How does a binder grip a patch that is both greasy and charged? The target here is a bacterial STAS/SEC14 domain-containing protein, and the site is a mostly helical surface where leucines, a methionine, a valine and tyrosines lie alongside an aspartate and arginines. Covering nonpolar side chains is usually favorable, but charged groups pay a price for leaving water unless they find a partner. Our binder, a nanobody, has to handle both.

The target sequence: MDVEIDLESAIALVDVGEASSTTEIINAIEALLAHPDYVDGMDSIFDYSRCDFSKLSAENLKSVAHFLVPHLPRLAKRINLVVGRDLEYGLARMYGVYAEDIAPRERHIFRDIGSAREWFLSNKQA

The starting nanobody: QVQLVESGGGLVQPGRSLRLSCAASGYTISNKLMAWYRQAPGKQRELVASIFLEDMFDYADSVKGRFTISRDNGKNTVYLQMNSLKPEDTAVYYCNVDDNKYWGQGTQVTVSS

The two are predicted to dock like this:
Amino acid sequence: MDVEIDLESAIALVDVGEASSTTEIINAIEALLAHPDYVDGMDSIFDYSRCDFSKLSAENLKSVAHFLVPHLPRLAKRINLVVGRDLEYGLARMYGVYAEDIAPRERHIFRDIGSAREWFLSNKQA
Amino acid sequence: QVQLVESGGGLVQPGRSLRLSCAASGYTISNKLMAWYRQAPGKQRELVASIFLEDMFDYADSVKGRFTISRDNGKNTVYLQMNSLKPEDTAVYYCNVDDNKYWGQGTQVTVSS
């Protein structure tokens, strides 16, 4: 798991690696918030493309959303998620459904990092 | 070649029920996000319901409590049970796989007295 912040574009990239649990997802979020170059509200990309979340349940997804609530003032208003497999794509879509009422944020799902980064560059924050 | 074939549409009176089916061929749906969309004349296509795996569902507010999406992976088929139909449910209903990747041809549902 690695956090890279591009100060010129003001985009954070979190490479979650080969994670499989909600604990690892939460750890990645905490690592982003603890990064010395992180600026509150910074546009963020979370790369889950090498993750295997086949064991996560609806309740697990909701627990991640609840974890976000006290952190929302610091988290990005816009987050781009990168997924590799159809399974993680479906989980990311359902997470968005559950999270909309708990910890609402603008969420987008991509299949590669390049597209996720280009979206932010084409839709710069005011 | 992937094909999605919807069936079960028709003309019904308000308050009645219909069950739509979407049979998939050339594509295994068991671990895919499956959805029903509908489009009324002059309106944009809208999500009605989606299902992922066995137990993750999403429903449009206008159909919650009346419609139930389900799947039978052995038959590679997705269903939409539509109860307590209203004139506002009149539309062409489309089966969709994997968030707009594959679409069926649609089946007409008309609810009128």

All structures and outcomes below are computed, and none has been checked by experiment. Residues are numbered sequentially along each chain, without an antibody numbering scheme. Substitutions are always in the nanobody, and each mutant is built from and compared with the best design so far.

At the outset, the nanobody's CDR2 loop lies on the nonpolar patch, while CDR1 and CDR3 meet the charges. Among these contacts is a salt bridge from K32 in CDR1 to the target's D86.

What happens when L33K, F57A and D98Y change all three loops at once? L33 in CDR1 rests against the target's R93, and F57 in CDR2 only grazes target M94, V97 and Y98. D98 in CDR3 pairs with target R111 but also sits near the like charge of target D86.

Result: The mutant ranks far worse, and the prediction finds no reliable binding position. A lysine beside an arginine could be repulsive, and the salt bridge from position 98 is given up, but the blame cannot be assigned to one substitution.

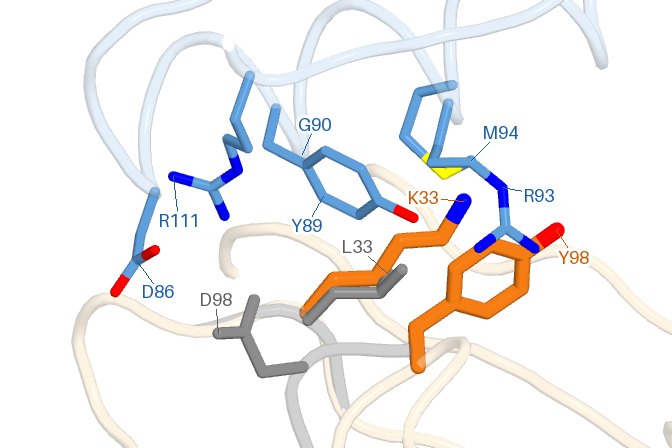
D98Y and L33K laid onto the earlier pose near target D86, R93 and R111, with old side chains gray, new ones orange and target residues blue. Each close-up shows one of several predicted models, with close polar atoms joined by dashes; the description keeps to bonds found in a majority of the models.

Can isoleucine stand in for methionine, as in M56I? The nanobody's M56, in CDR2, nestles among the target's S57, A58, L61, L91 and M94.

Result: Computed binding drops sharply, leaving no trustworthy pose. The two residues are similar in size and both nonpolar, so shape is the likely issue. Methionine is long and flexible, whereas isoleucine branches next to the backbone.

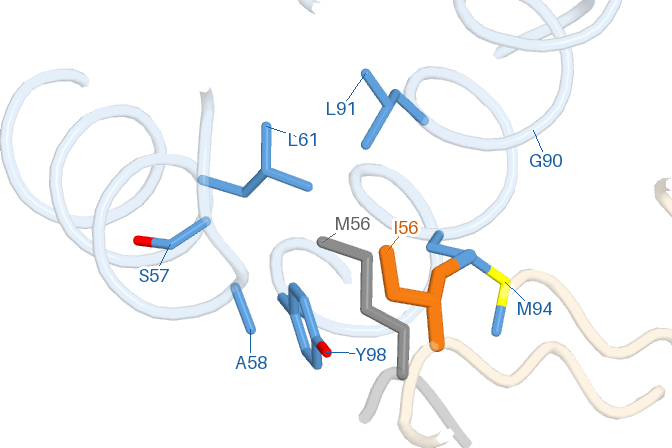
M56I among target S57, A58, L61, L91 and M94.

What does a larger ring do in F52W? F52 in CDR2 lies against the target's L87, G90, L91 and M94.

Result: This mutant is predicted to bind much more weakly and has no convincing placement. Target G90 has no side chain, which lets a ring lie close to the helix, and that space may fit phenylalanine but not tryptophan.

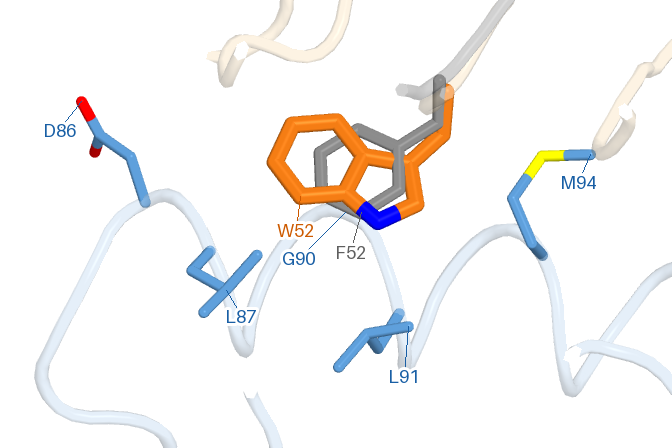
F52W beside target L87, G90, L91 and M94.

How does D99Y, an aromatic in place of an acid, fare in CDR3? The nanobody's D99 forms a salt bridge with target R93, and it both touches and hydrogen-bonds to target Y89.

Result: It ranks worse, with an uncertain pose. Tyrosine could in principle stack against either neighbor, but it cannot offer the arginine a negative charge.

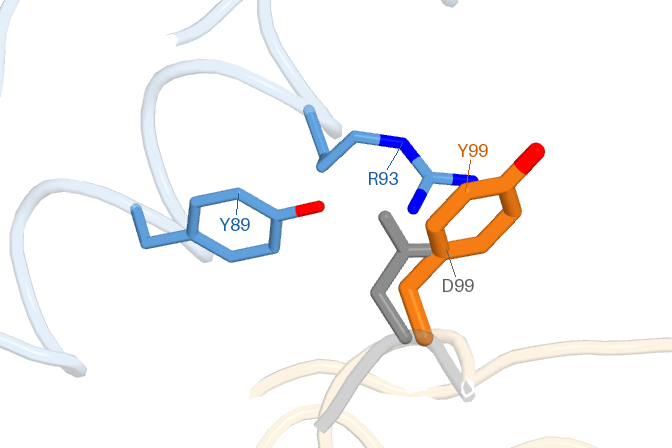
D99Y laid onto the earlier pose, next to target Y89 and R93.

And if D99G removes that side chain altogether? The same contacts with target Y89 and R93 are in play.

Result: Computed binding goes down, and again no pose is dependable. Since a large replacement and a tiny one both lose ground, the missing carboxylate is a likelier explanation than crowding.

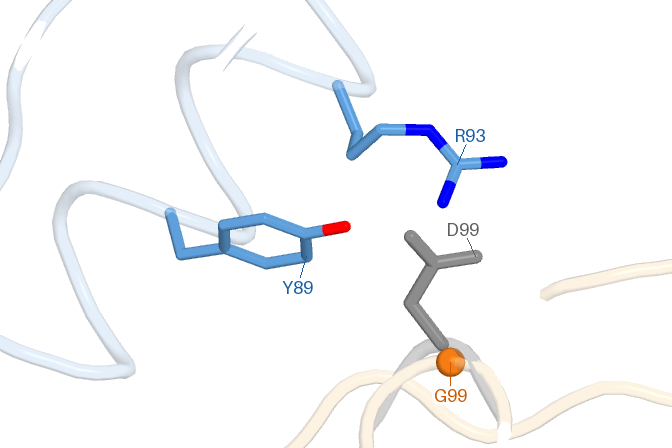
D99G laid onto the earlier pose, with target Y89 and R93.

What about M56W, D98F and D99K together? M56 sits by target L61, L91 and M94, while the nanobody's D98 and D99 pair with target R111 and R93 respectively.

Result: The combination ranks far worse, and the model cannot place it with confidence. Tryptophan may be too bulky, both acids are gone, and a positive charge could now face R93. Any of these might be enough.

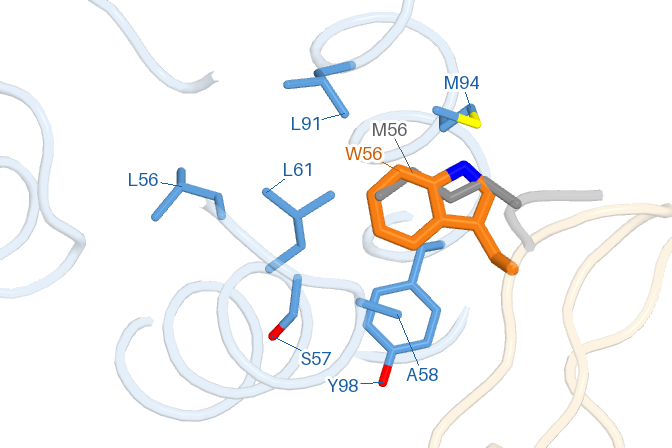
M56W with target A58, L61, L91 and M94.

Does D58L suit the nonpolar patch? D58 in CDR2 is a charged residue leaning on the target's V97.

Result: The mutant is predicted to bind more weakly, without a settled pose. Leucine looks like a natural partner for valine, and the contacts do not explain the loss. Being nonpolar is apparently not sufficient here.

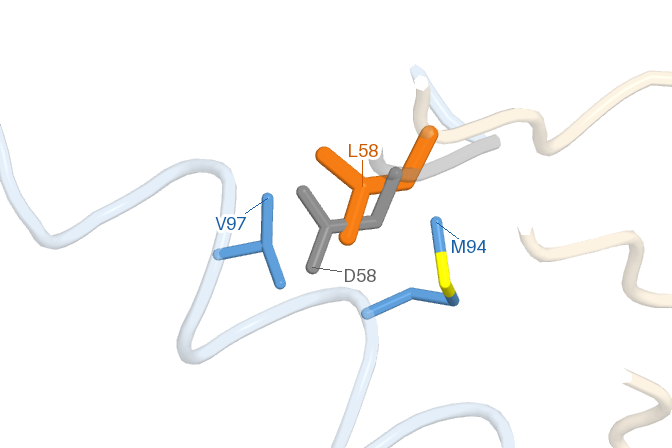
D58L near target M94 and V97.

Does a new charge in CDR1, from T28D, make a difference? The nanobody's T28 has no lasting contact with the target.

Result: The ranking is essentially unchanged. D28 also stays clear of the target, which probably explains the indifference. The close approach of nanobody D98 to target D86 disappears, with no evident benefit, and the starting design remains the best so far.

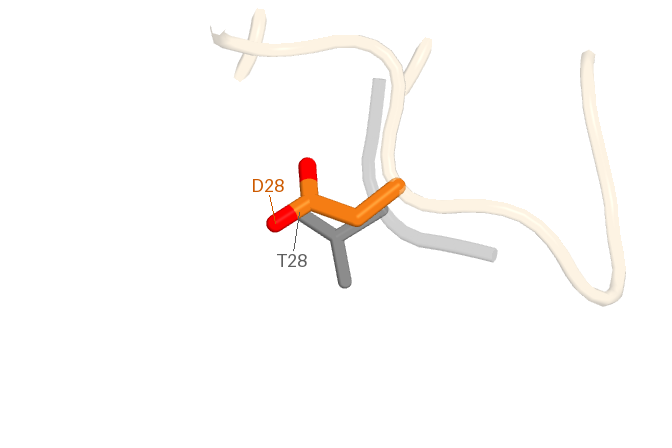
T28D, with no target residue close enough to draw.

How does the smaller side chain of M56V compare? The methionine it replaces reaches from target S57 and A58 across to L61, L91 and M94.

Result: Computed binding falls steeply, and no reliable pose emerges. Valine branches early, like isoleucine, and is shorter still, so it probably cannot span the same surface.

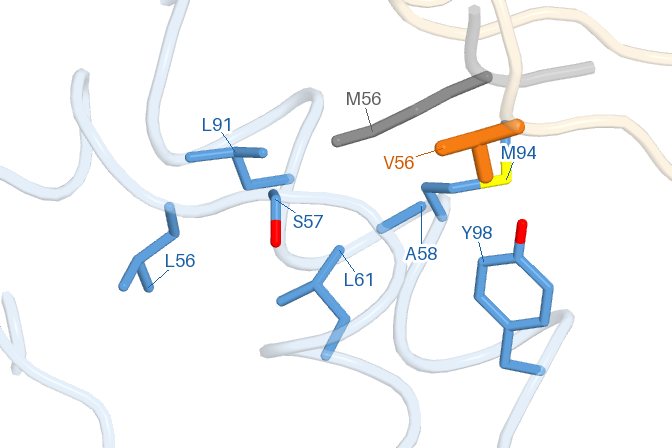
M56V among target S57, A58, L61, L91 and M94.

What does D58F, an aromatic ring in CDR2, bring? The aspartate's only partner is target V97.

Result: This mutant ranks far better and becomes the best design so far. F58 touches target Y98 as well as V97. Elsewhere, nanobody L33 and S50 now meet target M94, and the backbone of nanobody F57 hydrogen-bonds to target Y98. In exchange, K32 no longer presses against target D86, nanobody D98 leaves that residue's vicinity, and D99 loses its hydrogen bond to target Y89.

Given leucine's result, the gain probably comes from the reach and flat face of the ring, more than from simply removing a charge.

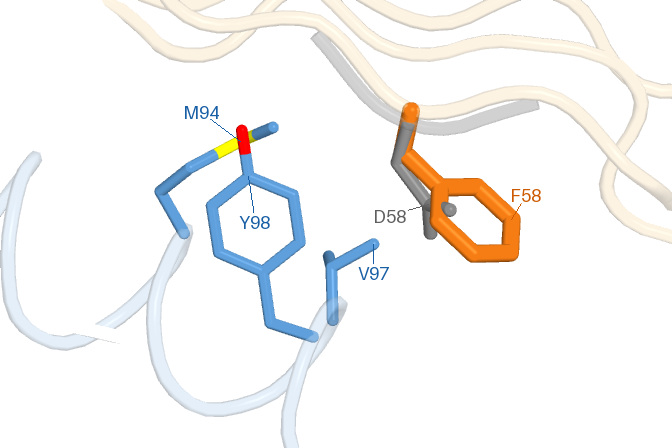
D58F with target M94, V97 and Y98, the old binder laid onto the new pose.

With F58 in place, what does F57M do next door? The nanobody's F57 engages target Y98 through a backbone hydrogen bond.

Result: Computed binding holds steady, and the substitution is not kept. M57 makes the same bond, and nanobody D99 regains its hydrogen bond to target Y89. A contact made by the main chain plausibly leaves some freedom in the side chain.

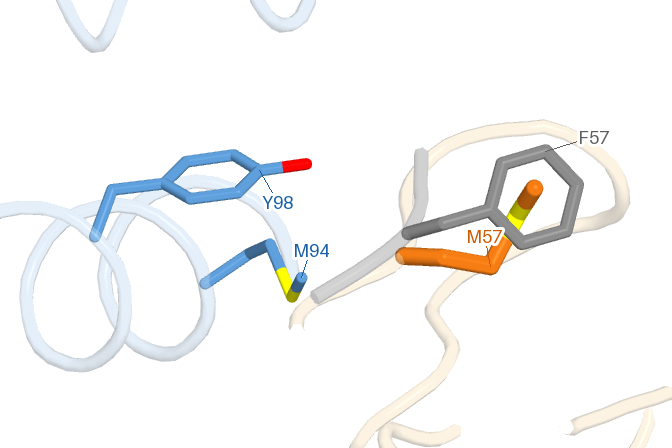
F57M beside target M94 and Y98.

How does the site respond to M56D, F57E and D99T? M56 lies in the patch around target L61 and L91, F57 makes its backbone bond to target Y98, and D99 touches and pairs with target R93.

Result: The mutant is predicted to bind far more weakly, with no credible pose. Burying an aspartate among leucines should be costly, though the second new acid and the loss of the charge at 99 may contribute too.

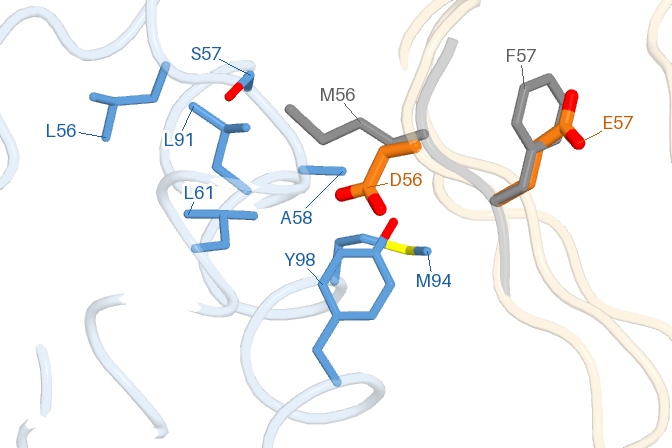
M56D and F57E laid onto the earlier pose, near target L61, L91, M94 and Y98.

What comes of combining L33I, F52S and F57Y? L33 contacts target R93 and M94, F52 covers target L87, G90, L91 and M94, and F57 bonds to target Y98 by its backbone.

Result: The ranking is much worse, and the pose is unresolved. Shrinking F52 to serine would leave a gap over the helix. That makes it the leading suspect, although this mutant does not isolate it.

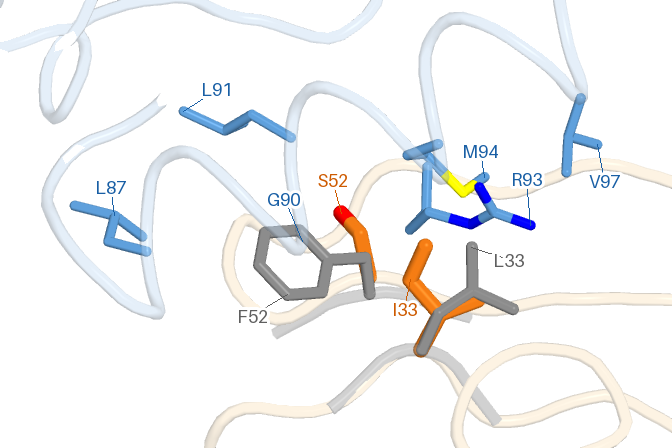
F52S and L33I laid onto the earlier pose, with target L87, G90, L91, R93 and M94.

Does M56I behave differently now that F58 is present? M56 still contacts target S57, A58, L61, L91 and M94.

Result: Computed binding again goes down a long way, but this time there is a pose to inspect. I56 keeps target A58 and M94 and picks up Y98, while losing S57, L61 and L91. Nanobody L47 also meets target V97. The lost leucine contacts support the idea that methionine's reach is what counts.

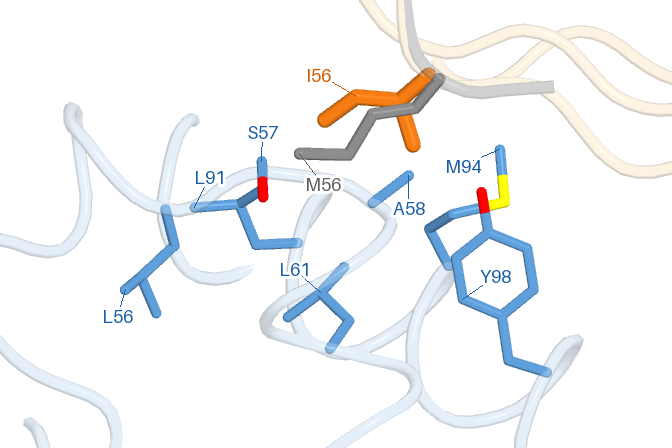
M56I with target A58, L61, L91, M94 and Y98.

What happens when L33F puts a ring in CDR1? The leucine rests on the target's R93 and M94.

Result: The mutant is predicted to bind more tightly and takes over as the best design so far. F33 keeps both contacts and extends to target V97. The framework residue L47 also reaches target V97, while nanobody S50 loses its hold on M94. A broad ring seems well suited to bridging the arginine and the nonpolar residues beside it.

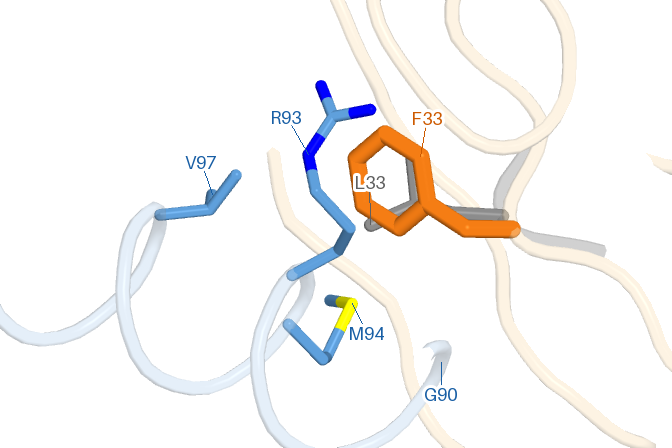
L33F against target R93, M94 and V97.

How does a polar side chain do there, with F33N? The nanobody's F33 spans target R93, M94 and V97.

Result: It ranks far worse, and no pose can be trusted. Asparagine could hydrogen-bond to an arginine, but it is probably too small and polar to cover the methionine and valine.

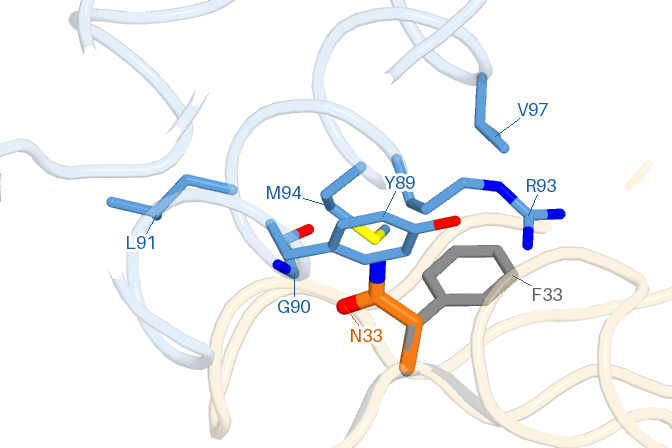
F33N laid onto the earlier pose, near target R93, M94 and V97.

What is the effect of S50A, D98Q and N100D together? S50 in CDR2 only brushes target M94 and V97. In CDR3, D98 now leans on target Y89 and makes a backbone hydrogen bond to target R93, which N100 scarcely reaches.

Result: Computed binding goes up, and all three substitutions join the best design so far. A50 settles against target M94. Q98 keeps the aspartate's contacts, touches target G90, and hydrogen-bonds to the backbone of target D86 and G90. D100 stays marginal. Nanobody K32 returns to target D86, while nanobody N96 and the backbone of nanobody V97 hydrogen-bond to target R93.

Glutamine's amide can donate hydrogen bonds to backbone carbonyls, which a charged aspartate cannot, and alanine suits a methionine neighbor. Both are plausible contributors, but their shares are unknown.

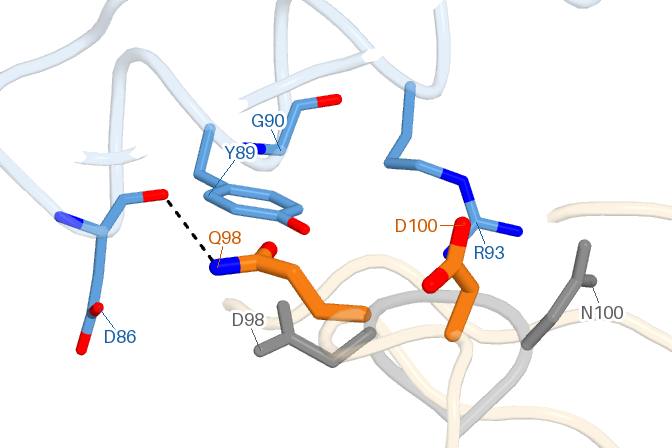
D98Q and N100D with target D86, Y89, G90 and R93.

In this new setting, what does F33L, a return to leucine, do? The phenylalanine lies across target R93, M94 and V97.

Result: The mutant is predicted to bind much more weakly. The pose shifts, and L33 touches only target M94. Nanobody K32 slips off target D86, and the hydrogen bonds from nanobody N96 and V97 to target R93 vanish. The ring seems to help hold the neighboring polar contacts in position.

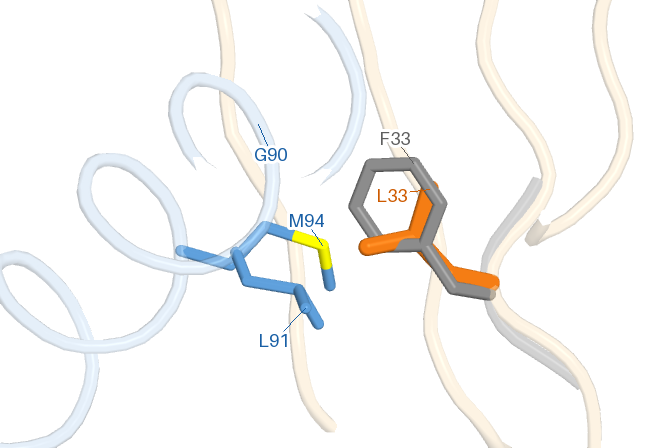
F33L with target G90, L91 and M94, the old binder laid onto the new pose.

The best design overall carries L33F, S50A, D58F, D98Q and N100D. It ranks far better than the start, and its interface is predicted with confidence.

Its sequence: QVQLVESGGGLVQPGRSLRLSCAASGYTISNKFMAWYRQAPGKQRELVAAIFLEDMFFYADSVKGRFTISRDNGKNTVYLQMNSLKPEDTAVYYCNVQDDKYWGQGTQVTVSS

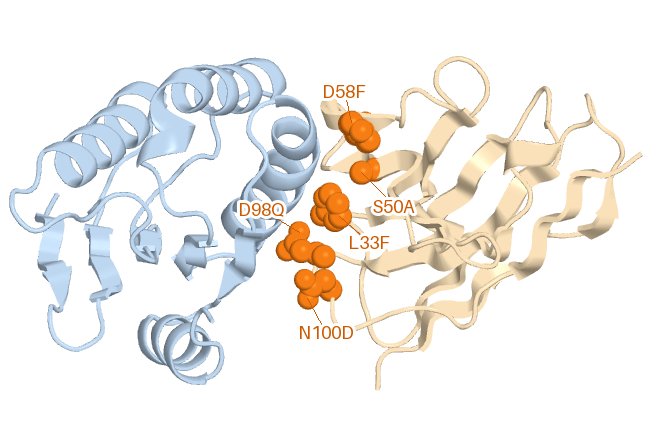
The whole final complex, with the target pale blue, the nanobody pale orange and the side chains that differ from the start as orange spheres.

So what does this target want? The predictions favor well-fitted nonpolar side chains around its M94: a long, unbranched methionine at nanobody position 56 reaching target L61 and L91, and phenylalanines at 52 over target G90, at 58 against target V97 and Y98, and at 33 across target R93, M94 and V97. Nanobody L47, A50 and L53 fill in the edges, and position 57 contributes through its backbone, accepting either phenylalanine or methionine.

On the polar side, the favored design hydrogen-bonds to target R93 through nanobody N96 and the backbone at 97 and 98, and uses Q98 to reach the target's main chain. Aspartate at 99 is preferred over tyrosine or glycine in the starting design, although it is not among the final design's main contacts.

The predictions argue against isoleucine or valine at 56, tryptophan at 52, leucine at 58, and leucine or asparagine in place of the ring at 33. On this surface, they reward the shape and reach of a side chain more than greasiness alone.